An aspartate on a helix, its negative charge set among mostly hydrophobic neighbours, marked the binding site on the L-fucose operon activator from Gammaproteobacteria. The binder was an antibody Fv, numbered sequentially along each chain. Every structure and binding outcome here came from computation rather than experiment.

Target sequence: MKAARQQVIVDLLINHKSLTTEALATRLNVSKETIRRDLSELQTQGKVLRNHGRAKYIHRENQDSGDPFHIRLKSHYGA

Starting Fv: VH: QVQLVQSGAEVRKPGASVKVSCKASGDISNSGAVSWVRQAPGQGLEWMGGIYVAFDLPNYAQAFQGRVTITANESTSTAYMELSSLRSEDTAIYYCARYDYKIRAAAYWGAGTLVTVSS VL: DIQMTQSPSTLSASIGDRVTITCRASEGINDFLAWYQQKPGKAPKLLIYKASNLESGAPSRFSGSGSGTDFTLTISSLQPDDFATYYCQQWGAEPETFGGGTKLEIK

In silico complex, binder last:
Amino acid sequence: MKAARQQVIVDLLINHKSLTTEALATRLNVSKETIRRDLSELQTQGKVLRNHGRAKYIHRENQDSGDPFHIRLKSHYGA
Amino acid sequence: QVQLVQSGAEVRKPGASVKVSCKASGDISNSGAVSWVRQAPGQGLEWMGGIYVAFDLPNYAQAFQGRVTITANESTSTAYMELSSLRSEDTAIYYCARYDYKIRAAAYWGAGTLVTVSS
Amino acid sequence: DIQMTQSPSTLSASIGDRVTITCRASEGINDFLAWYQQKPGKAPKLLIYKASNLESGAPSRFSGSGSGTDFTLTISSLQPDDFATYYCQQWGAEPETFGGGTKLEIK
């Protein structure tokens, strides 16, 4: 369930460019805290960027995931 | 490995509805979604919509919004597509396909269901 | 909606030829593009996912390339089994639109 939920979160962010934590929680019928935890894990994996209660997908040119340090700095915070 | 078995051919009159089923040989909710794609005679492929089964979360192409309903029953590994207010232009083969979000593509396809709309 | 322009619509070629088929997206879709093969009376079959990854069981003579808006499917040496219609499909935005198809015919 958790792994499948996180993959659907990534799909939704690709398809809709960005979504709020609230929108994700509503669509997936889970608590905002569950979504925040999922987004934190996805951000640690370099898959999403979080900003002001929104999340967006980070596209990587090379999806070589053998080195976690390779992918950790591809995103930026914005205002 | 994954087999998708669709219900049989249907004939309908204009204004009626049709409901097509798609039964998967494995767990339909795991690792993806079911998509519905149609193909009119001699024409290309047209995406209609899909459903993330584990979350009962459908989405629809704008062209079908209001006429299509996509549902699933996780316990029977079966997805459904219902198209209402049928027109002769809806005559087509309707495919279900299993979308795999790891590869972002429709990896497995049903054999198709012919729906004929004629007066 | 993202429009996928696929060309050519029909291609005549001989066994052994190298053929290329293109898709162009109206907006950037990163590498979220799939290629399918369809034979008459059969469902489409996935060949390439994420622009360049060959699906398990697909012949190695098929390859895909491109990112952003311009994508190419290549068959390095055409075989009798390859005469079919080919479709691209984008997975970068809803709705997941298809290209118009390319019918590959024997010359």
């Amino acid at each position: 369930m958790k792994a499948a939920r996180q993959q659907v979160i990534v799909d939704l962010l690709i398809n809709h460019k960005s979504l709020t934590t609230e929108a994700l929680a509503t669509r997936l019928n889970v608590s905002k805290e569950t979504i925040r935890r999922d987004l934190s894990e996805l951000q640690t994996q370099g898959k999403v960027l979080r900003n002001h209660g929104r999340a967006k997908y980070i596209h990587r040119e090379n999806q070589d995931s053998g080195d976690p340090f390779h992918i950790r700095l591809k995103s930026h915070y914005g205002a | 490995q994954v087999q998708l078995v669709q219900s049989g051919a249907e004939v309908r009159k204009p204004g009626a509805s049709v409901k097509v089923s798609c039964k998967a040989s494995g767990d339909i909710s795991n690792s993806g979604a079911v998509s519905w794609v149609r193909q009119a005679p001699g024409q290309g492929l047209e995406w209609m919509g899909g459903i993330y089964v584990a979350f009962d979360l459908p989405n629809y192409a704008q062209a079908f919004q209001g006429r299509v309903t996509i549902t699933a029953n996780e316990s029977t590994s079966t997805a459904y597509m219902e198209l209402s207010s049928l027109r002769s232009e809806d005559t087509a083969i309707y495919y279900c396909a299993r979308y795999d979000y790891k590869i972002r593509a429709a990896a497995y396809w049903g054999a198709g269901t012919l729906v004929t709309v004629s007066s | 909606d993202i429009q996928m322009t696929q060309s050519p619509s029909t291609l005549s070629a001989s066994i052994g030829d190298r053929v290329t088929i293109t898709c162009r997206a109206s907006e950037g879709i990163n590498d979220f593009l799939a290629w399918y093969q369809q034979k008459p009376g059969k469902a489409p079959k996935l060949l390439i996912y994420k622009a360049s990854n060959l699906e398990s069981g697909a012949p190695s003579r098929f390859s895909g390339s491109g990112s952003g808006t311009d994508f190419t499917l290549t068959i390095s040496s055409l075989q009798p089994d390859d005469f079919a219609t080919y479709y691209c499909q984008q997975w970068g935005a809803e709705p997941e639109t298809f290209g118009g198809g390319t019918k590959l015919e024997i010359k």

Each mutant was made from, and compared with, the best design so far, called the template.

For heavy-chain Y52H, in CDR-H2, predicted binding was lower. Tyr52 had packed against target Val8 and Asp11 and hydrogen-bonded to the aspartate. The shorter histidine may have been unable to do both, though the mutant gave no reliable structure to check.

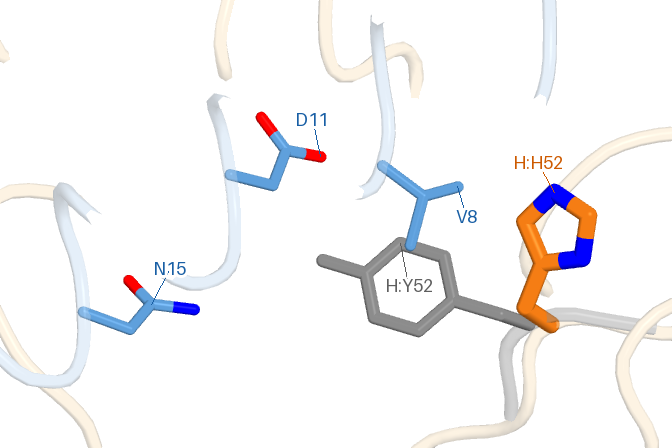
Heavy-chain Y52H beside target Val8, Asp11 and Asn15, with the old side chain gray, the new one orange and target residues blue. Dashes in these pictures mark polar contacts in a single prediction; a bond that most other predictions lack is treated as absent in the text.

Next to the template, the heavy-chain Y99K mutant was predicted to bind better. In CDR-H3, Tyr99 had packed on target Asp11 and hydrogen-bonded to it. Lysine formed a salt bridge instead, and the Fv shifted on the target. A positive charge probably suited the carboxylate better than a neutral hydroxyl, and Y99K was kept.

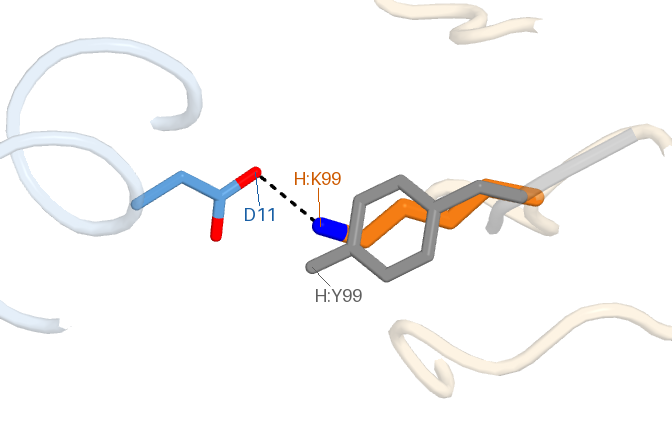
Heavy-chain Y99K beside target Asp11.

With heavy-chain I28T (CDR-H1) and light-chain P95S (CDR-L3), the Fv was expected to bind more strongly. Neither position touched the target consistently, before or after. The binding geometry moved, but the contacts did not explain the gain. Both substitutions were carried forward.

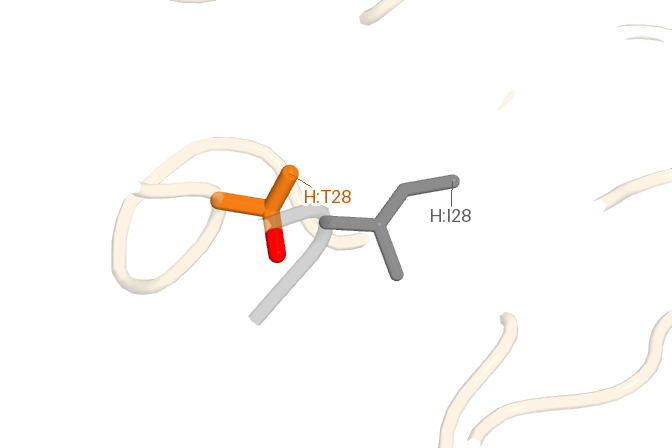
Heavy-chain I28T, with no target residue near enough to draw.

The computed call for heavy-chain A33K, in CDR-H1, was a gain. Ala33 had made no lasting contact, and lysine only grazed target Asp11. Extra positive charge near the aspartate may have helped even without a salt bridge. Lys33 joined the template.

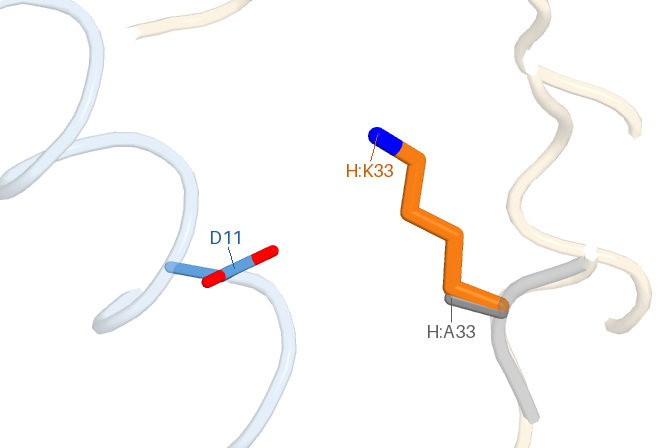
Heavy-chain A33K beside target Asp11.

For heavy-chain Y101H, in CDR-H3, predicted binding was far lower. Tyr101 had lain against target Gln7 and Asp11, whereas histidine reached only Gln7. Heavy-chain Lys99 lost its salt bridge, Asn30 its hydrogen bond to target Gln7, and Tyr52 its packing on target Leu12, while light-chain Glu94 gained packing on target His16. The larger ring may have held the surrounding contacts in place.

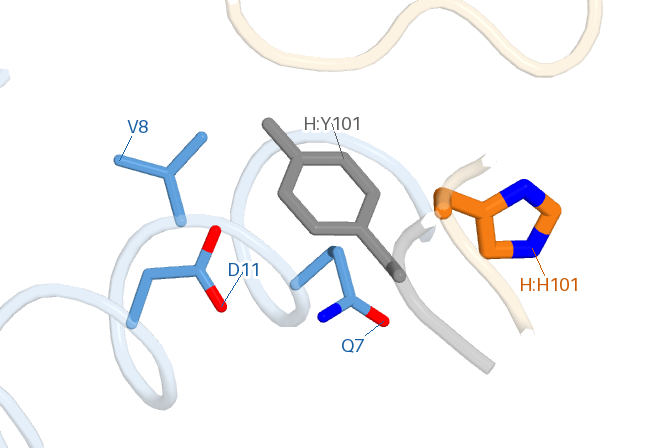
Heavy-chain Y101H with target Gln7, Val8 and Asp11.

The heavy-chain S31G mutant, altered in CDR-H1, was modelled to bind about as well as the template. Ser31 had no regular partner, and glycine brushed target Ala4 and Val8. Heavy-chain Asn30 lost its bond to target Gln7, and light-chain Phe32 left target Tyr57, at no evident net cost. The template was unchanged.

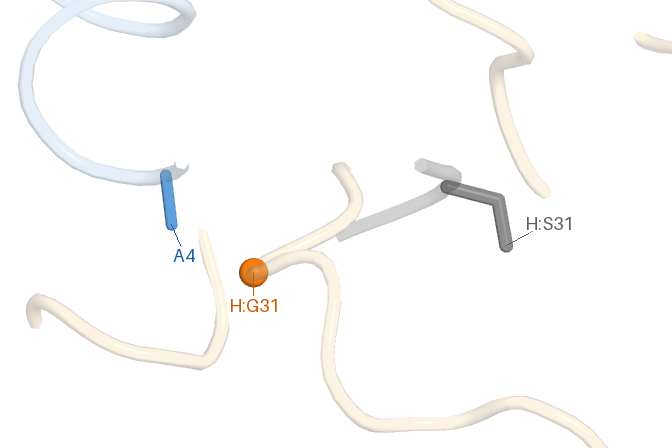
Heavy-chain S31G near target Ala4.

Light-chain A93S, in CDR-L3, was expected to bind about as strongly as the template. Alanine and serine both only skimmed target Asn15, so the hydroxyl apparently added little. The Fv shifted and light-chain Glu94 settled against target His16, but the substitution was not kept.

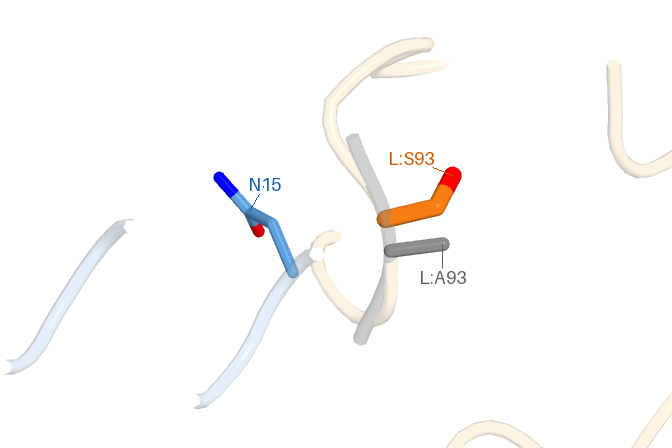
Light-chain A93S beside target Asn15.

The computed call for heavy-chain L57H, in CDR-H2, was a large loss. Leu57 had packed on target Leu12. Histidine instead lay against target Arg27 and hydrogen-bonded to it. That polar contact was seemingly a poor trade for the pairing of leucines, which shielded hydrophobic surface from water.

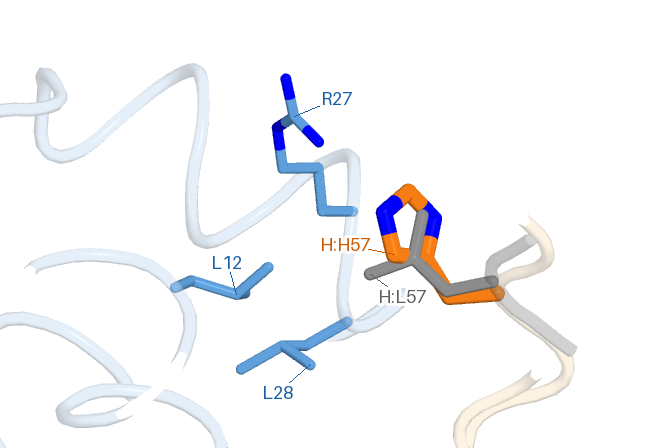
Heavy-chain L57H with target Leu12, Arg27 and Leu28.

For heavy-chain Y101H and R104Y with light-chain N30R, predicted binding was lower. His101 again touched only target Gln7. In CDR-H3, Arg104 had formed a salt bridge with target Asp11 and a hydrogen bond to Asn15; tyrosine kept its packing on Ile14 but offered Asp11 only a hydrogen bond. Light-chain Arg30, in CDR-L1, stayed on target His59 and added a bond to the Ile14 backbone, while light-chain Asp31 bonded to His59. As the Fv moved, heavy-chain Tyr52 and Leu57 left target Leu12, and heavy-chain Asn30 lost its bond to Gln7. Y101H alone had fared worse, so the other substitutions together may have compensated in part.

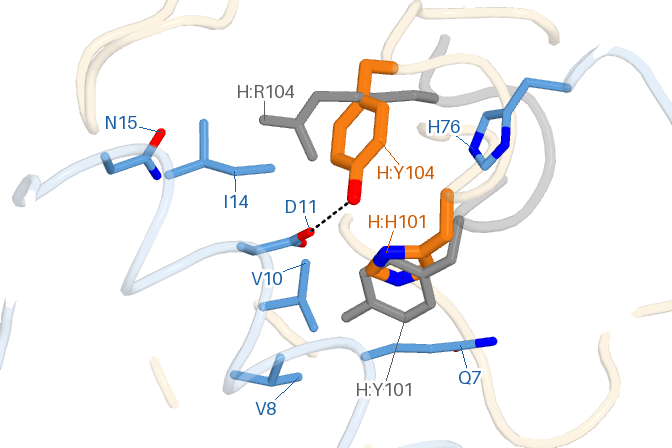
Heavy-chain R104Y and Y101H with target residues including Gln7, Asp11, Ile14 and Asn15.

Next to the template, the heavy-chain K99P mutant was predicted to bind worse. Proline gave up the salt bridge to target Asp11 and made no stable contact in return. Like the earlier comparison with tyrosine, this suggested that the charge mattered, although proline could also have distorted CDR-H3.

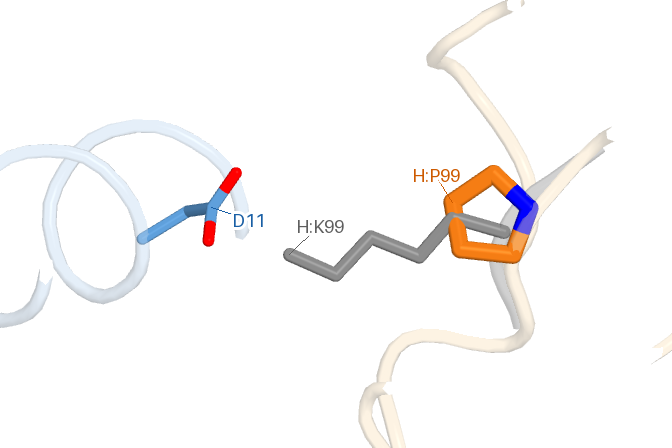
Heavy-chain K99P beside target Asp11.

With light-chain N30Y, expected binding roughly matched the template's. Tyrosine packed on target His59 as asparagine had, and light-chain Asp31 gained a hydrogen bond to that histidine. This edge of the site appeared to accept a larger ring without rewarding it, and Asn30 stayed.

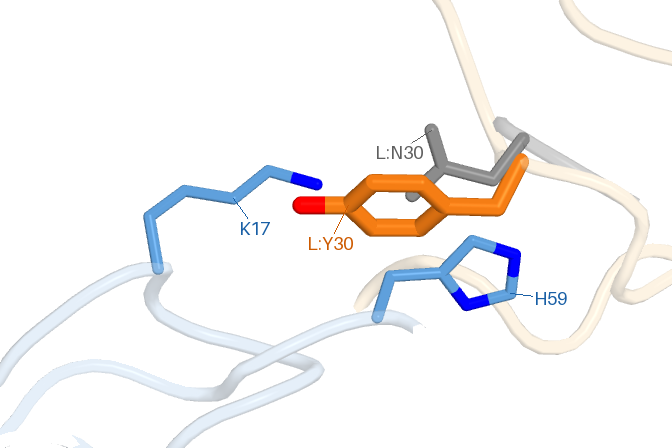
Light-chain N30Y with target Lys17 and His59.

The computed call for heavy-chain Y52V was a large loss. In this template, Tyr52 covered target Val8, Asp11 and Leu12 and hydrogen-bonded to Asp11. The mutant could not be placed dependably on the target. Since histidine had also lost ground here, tyrosine's length and hydroxyl probably both counted.

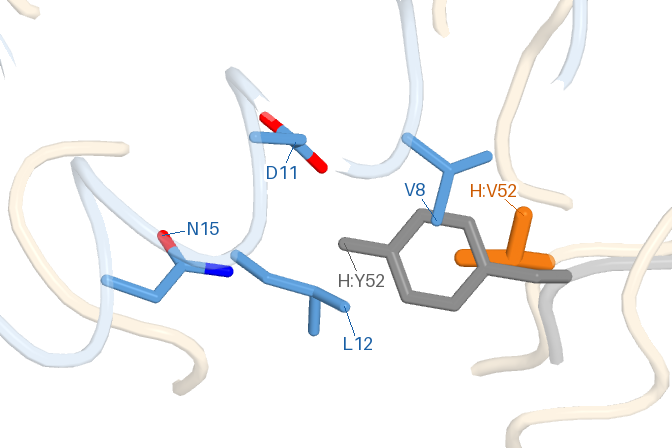
Heavy-chain Y52V with target Val8, Asp11, Leu12 and Asn15.

For heavy-chain F55S and K99I with light-chain Y49H, predicted binding was far lower, and no trustworthy complex emerged. Phe55, in CDR-H2, had covered target Met1, Ala4, Arg5, Val8 and Leu28, a largely hydrophobic patch that serine would be too small to fill. Isoleucine could not replace the salt bridge from Lys99, while framework Tyr49 had held no persistent contact. The individual effects could not be separated.

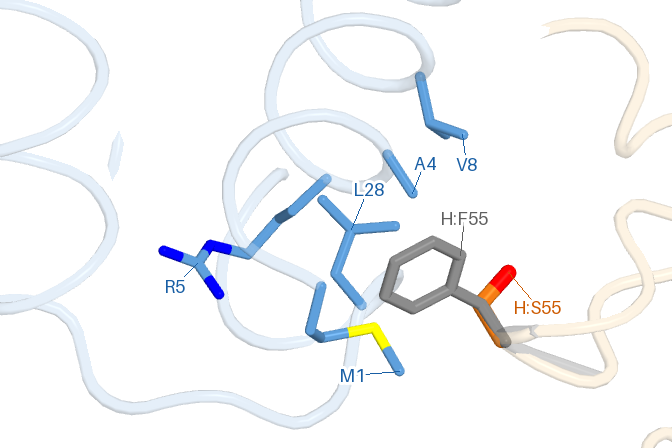
Heavy-chain F55S with target Met1, Ala4, Arg5, Val8 and Leu28.

The mutant with heavy-chain F55Y and L57T was modelled to bind much worse than the template. Tyr55 retained target Arg5, Val8 and Leu28 but lost Met1 and Ala4. Thr57 left target Leu12 and merely brushed Arg27. Light-chain Asp31 gained a bond to target His59. Both substitutions made CDR-H2 more polar against a hydrophobic surface, and either could have caused the drop.

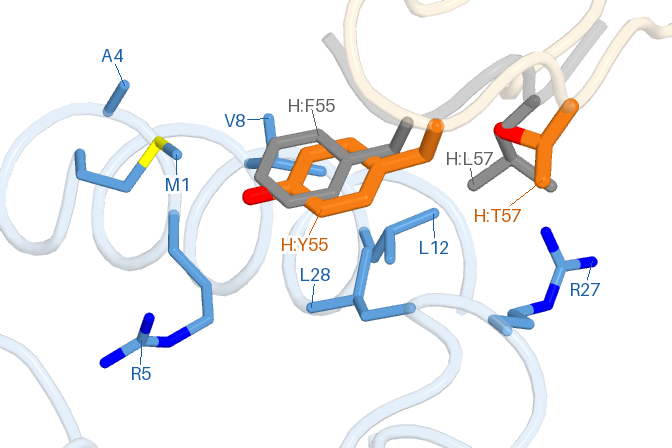
Heavy-chain F55Y and L57T with target Met1, Ala4, Arg5, Val8, Leu12, Arg27 and Leu28.

With heavy-chain A107G and light-chain W91L and E94I, the Fv was expected to bind more strongly. Position 107, in CDR-H3, remained out of contact. In CDR-L3, Leu91 gave up tryptophan's faint contact with target Ile14 and Asn15. Glu94 had only skirted target Asn15 and His16, whereas Ile94 packed on Asp11 and Asn15 and made a backbone hydrogen bond to Asn15. Heavy-chain Tyr101 gained a bond to target Asp11, and the Ser29 and Gly32 backbones replaced Asn30 in bonding to target Gln7, though heavy-chain Tyr52 and Leu57 left target Leu12. Removing a negative charge near Asp11 may have helped, but no substitution was tested alone. All were kept.

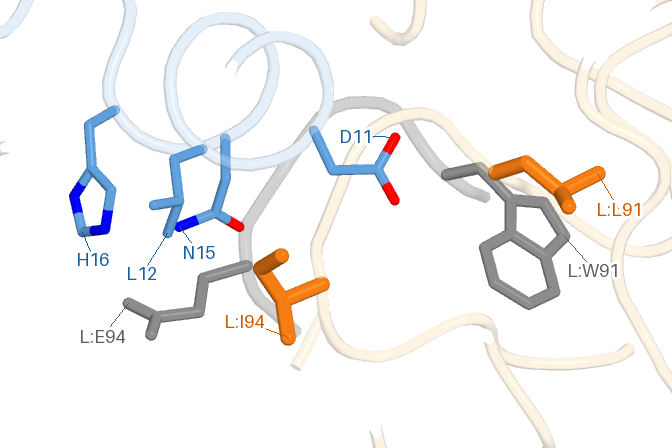
Light-chain E94I and W91L with target Asp11, Leu12, Asn15 and His16.

The computed call for light-chain N30W, D31G and F32D was a large loss, with no credible binding geometry. In CDR-L1, Asn30 had packed on target His59, Asp31 had hydrogen-bonded to it, and Phe32 had rested on Ile14, Tyr57 and His59. Swapping that ring for a carboxylate was a plausible cause, but the bulky tryptophan or the missing Asp31 side chain could also have contributed.

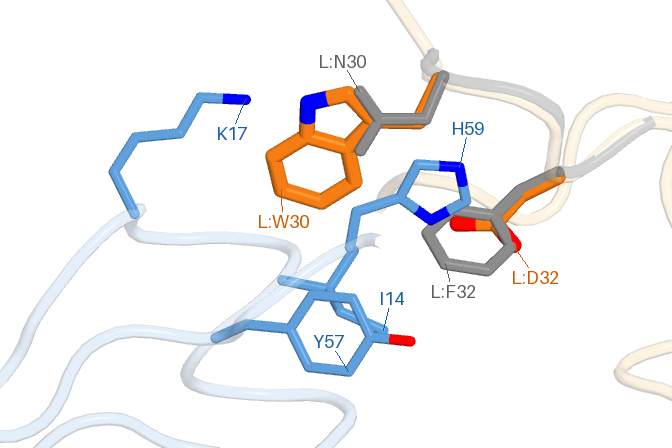
Light-chain N30W and F32D with target Ile14, Lys17, Tyr57 and His59.

The best design carried heavy-chain I28T, A33K, Y99K and A107G with light-chain W91L, E94I and P95S. It was predicted to bind far better than the starting Fv, through a confidently modelled interface.

Final Fv: VH: QVQLVQSGAEVRKPGASVKVSCKASGDTSNSGKVSWVRQAPGQGLEWMGGIYVAFDLPNYAQAFQGRVTITANESTSTAYMELSSLRSEDTAIYYCARKDYKIRAAGYWGAGTLVTVSS VL: DIQMTQSPSTLSASIGDRVTITCRASEGINDFLAWYQQKPGKAPKLLIYKASNLESGAPSRFSGSGSGTDFTLTISSLQPDDFATYYCQQLGAISETFGGGTKLEIK

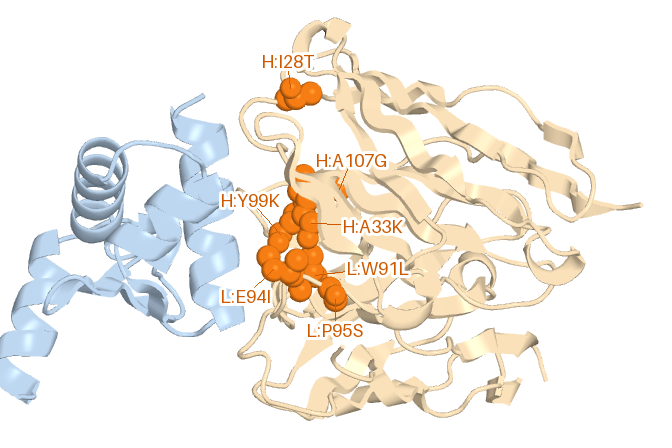
The final complex, with the target pale blue, the Fv pale orange and side chains that differ from the start as orange spheres.

Overall, the predictions favored surrounding target Asp11 with positive charge and hydrogen-bond donors: heavy-chain Lys99 and Arg104 for salt bridges, Lys33 nearby, and full-length tyrosines at 52 and 101. Around that core they favored heavy-chain Phe55 on the patch by target Val8 and Leu28, and heavy-chain Leu57 over polar replacements, although its Leu12 contact did not persist. Light-chain Ile94 against target Asn15 and Phe32 against Ile14, Tyr57 and His59 completed the interface, though neither was tested alone. The substitutions to avoid, by these predictions, were those that shortened the tyrosines, removed the charge at heavy-chain 99 or made the hydrophobic contacts more polar.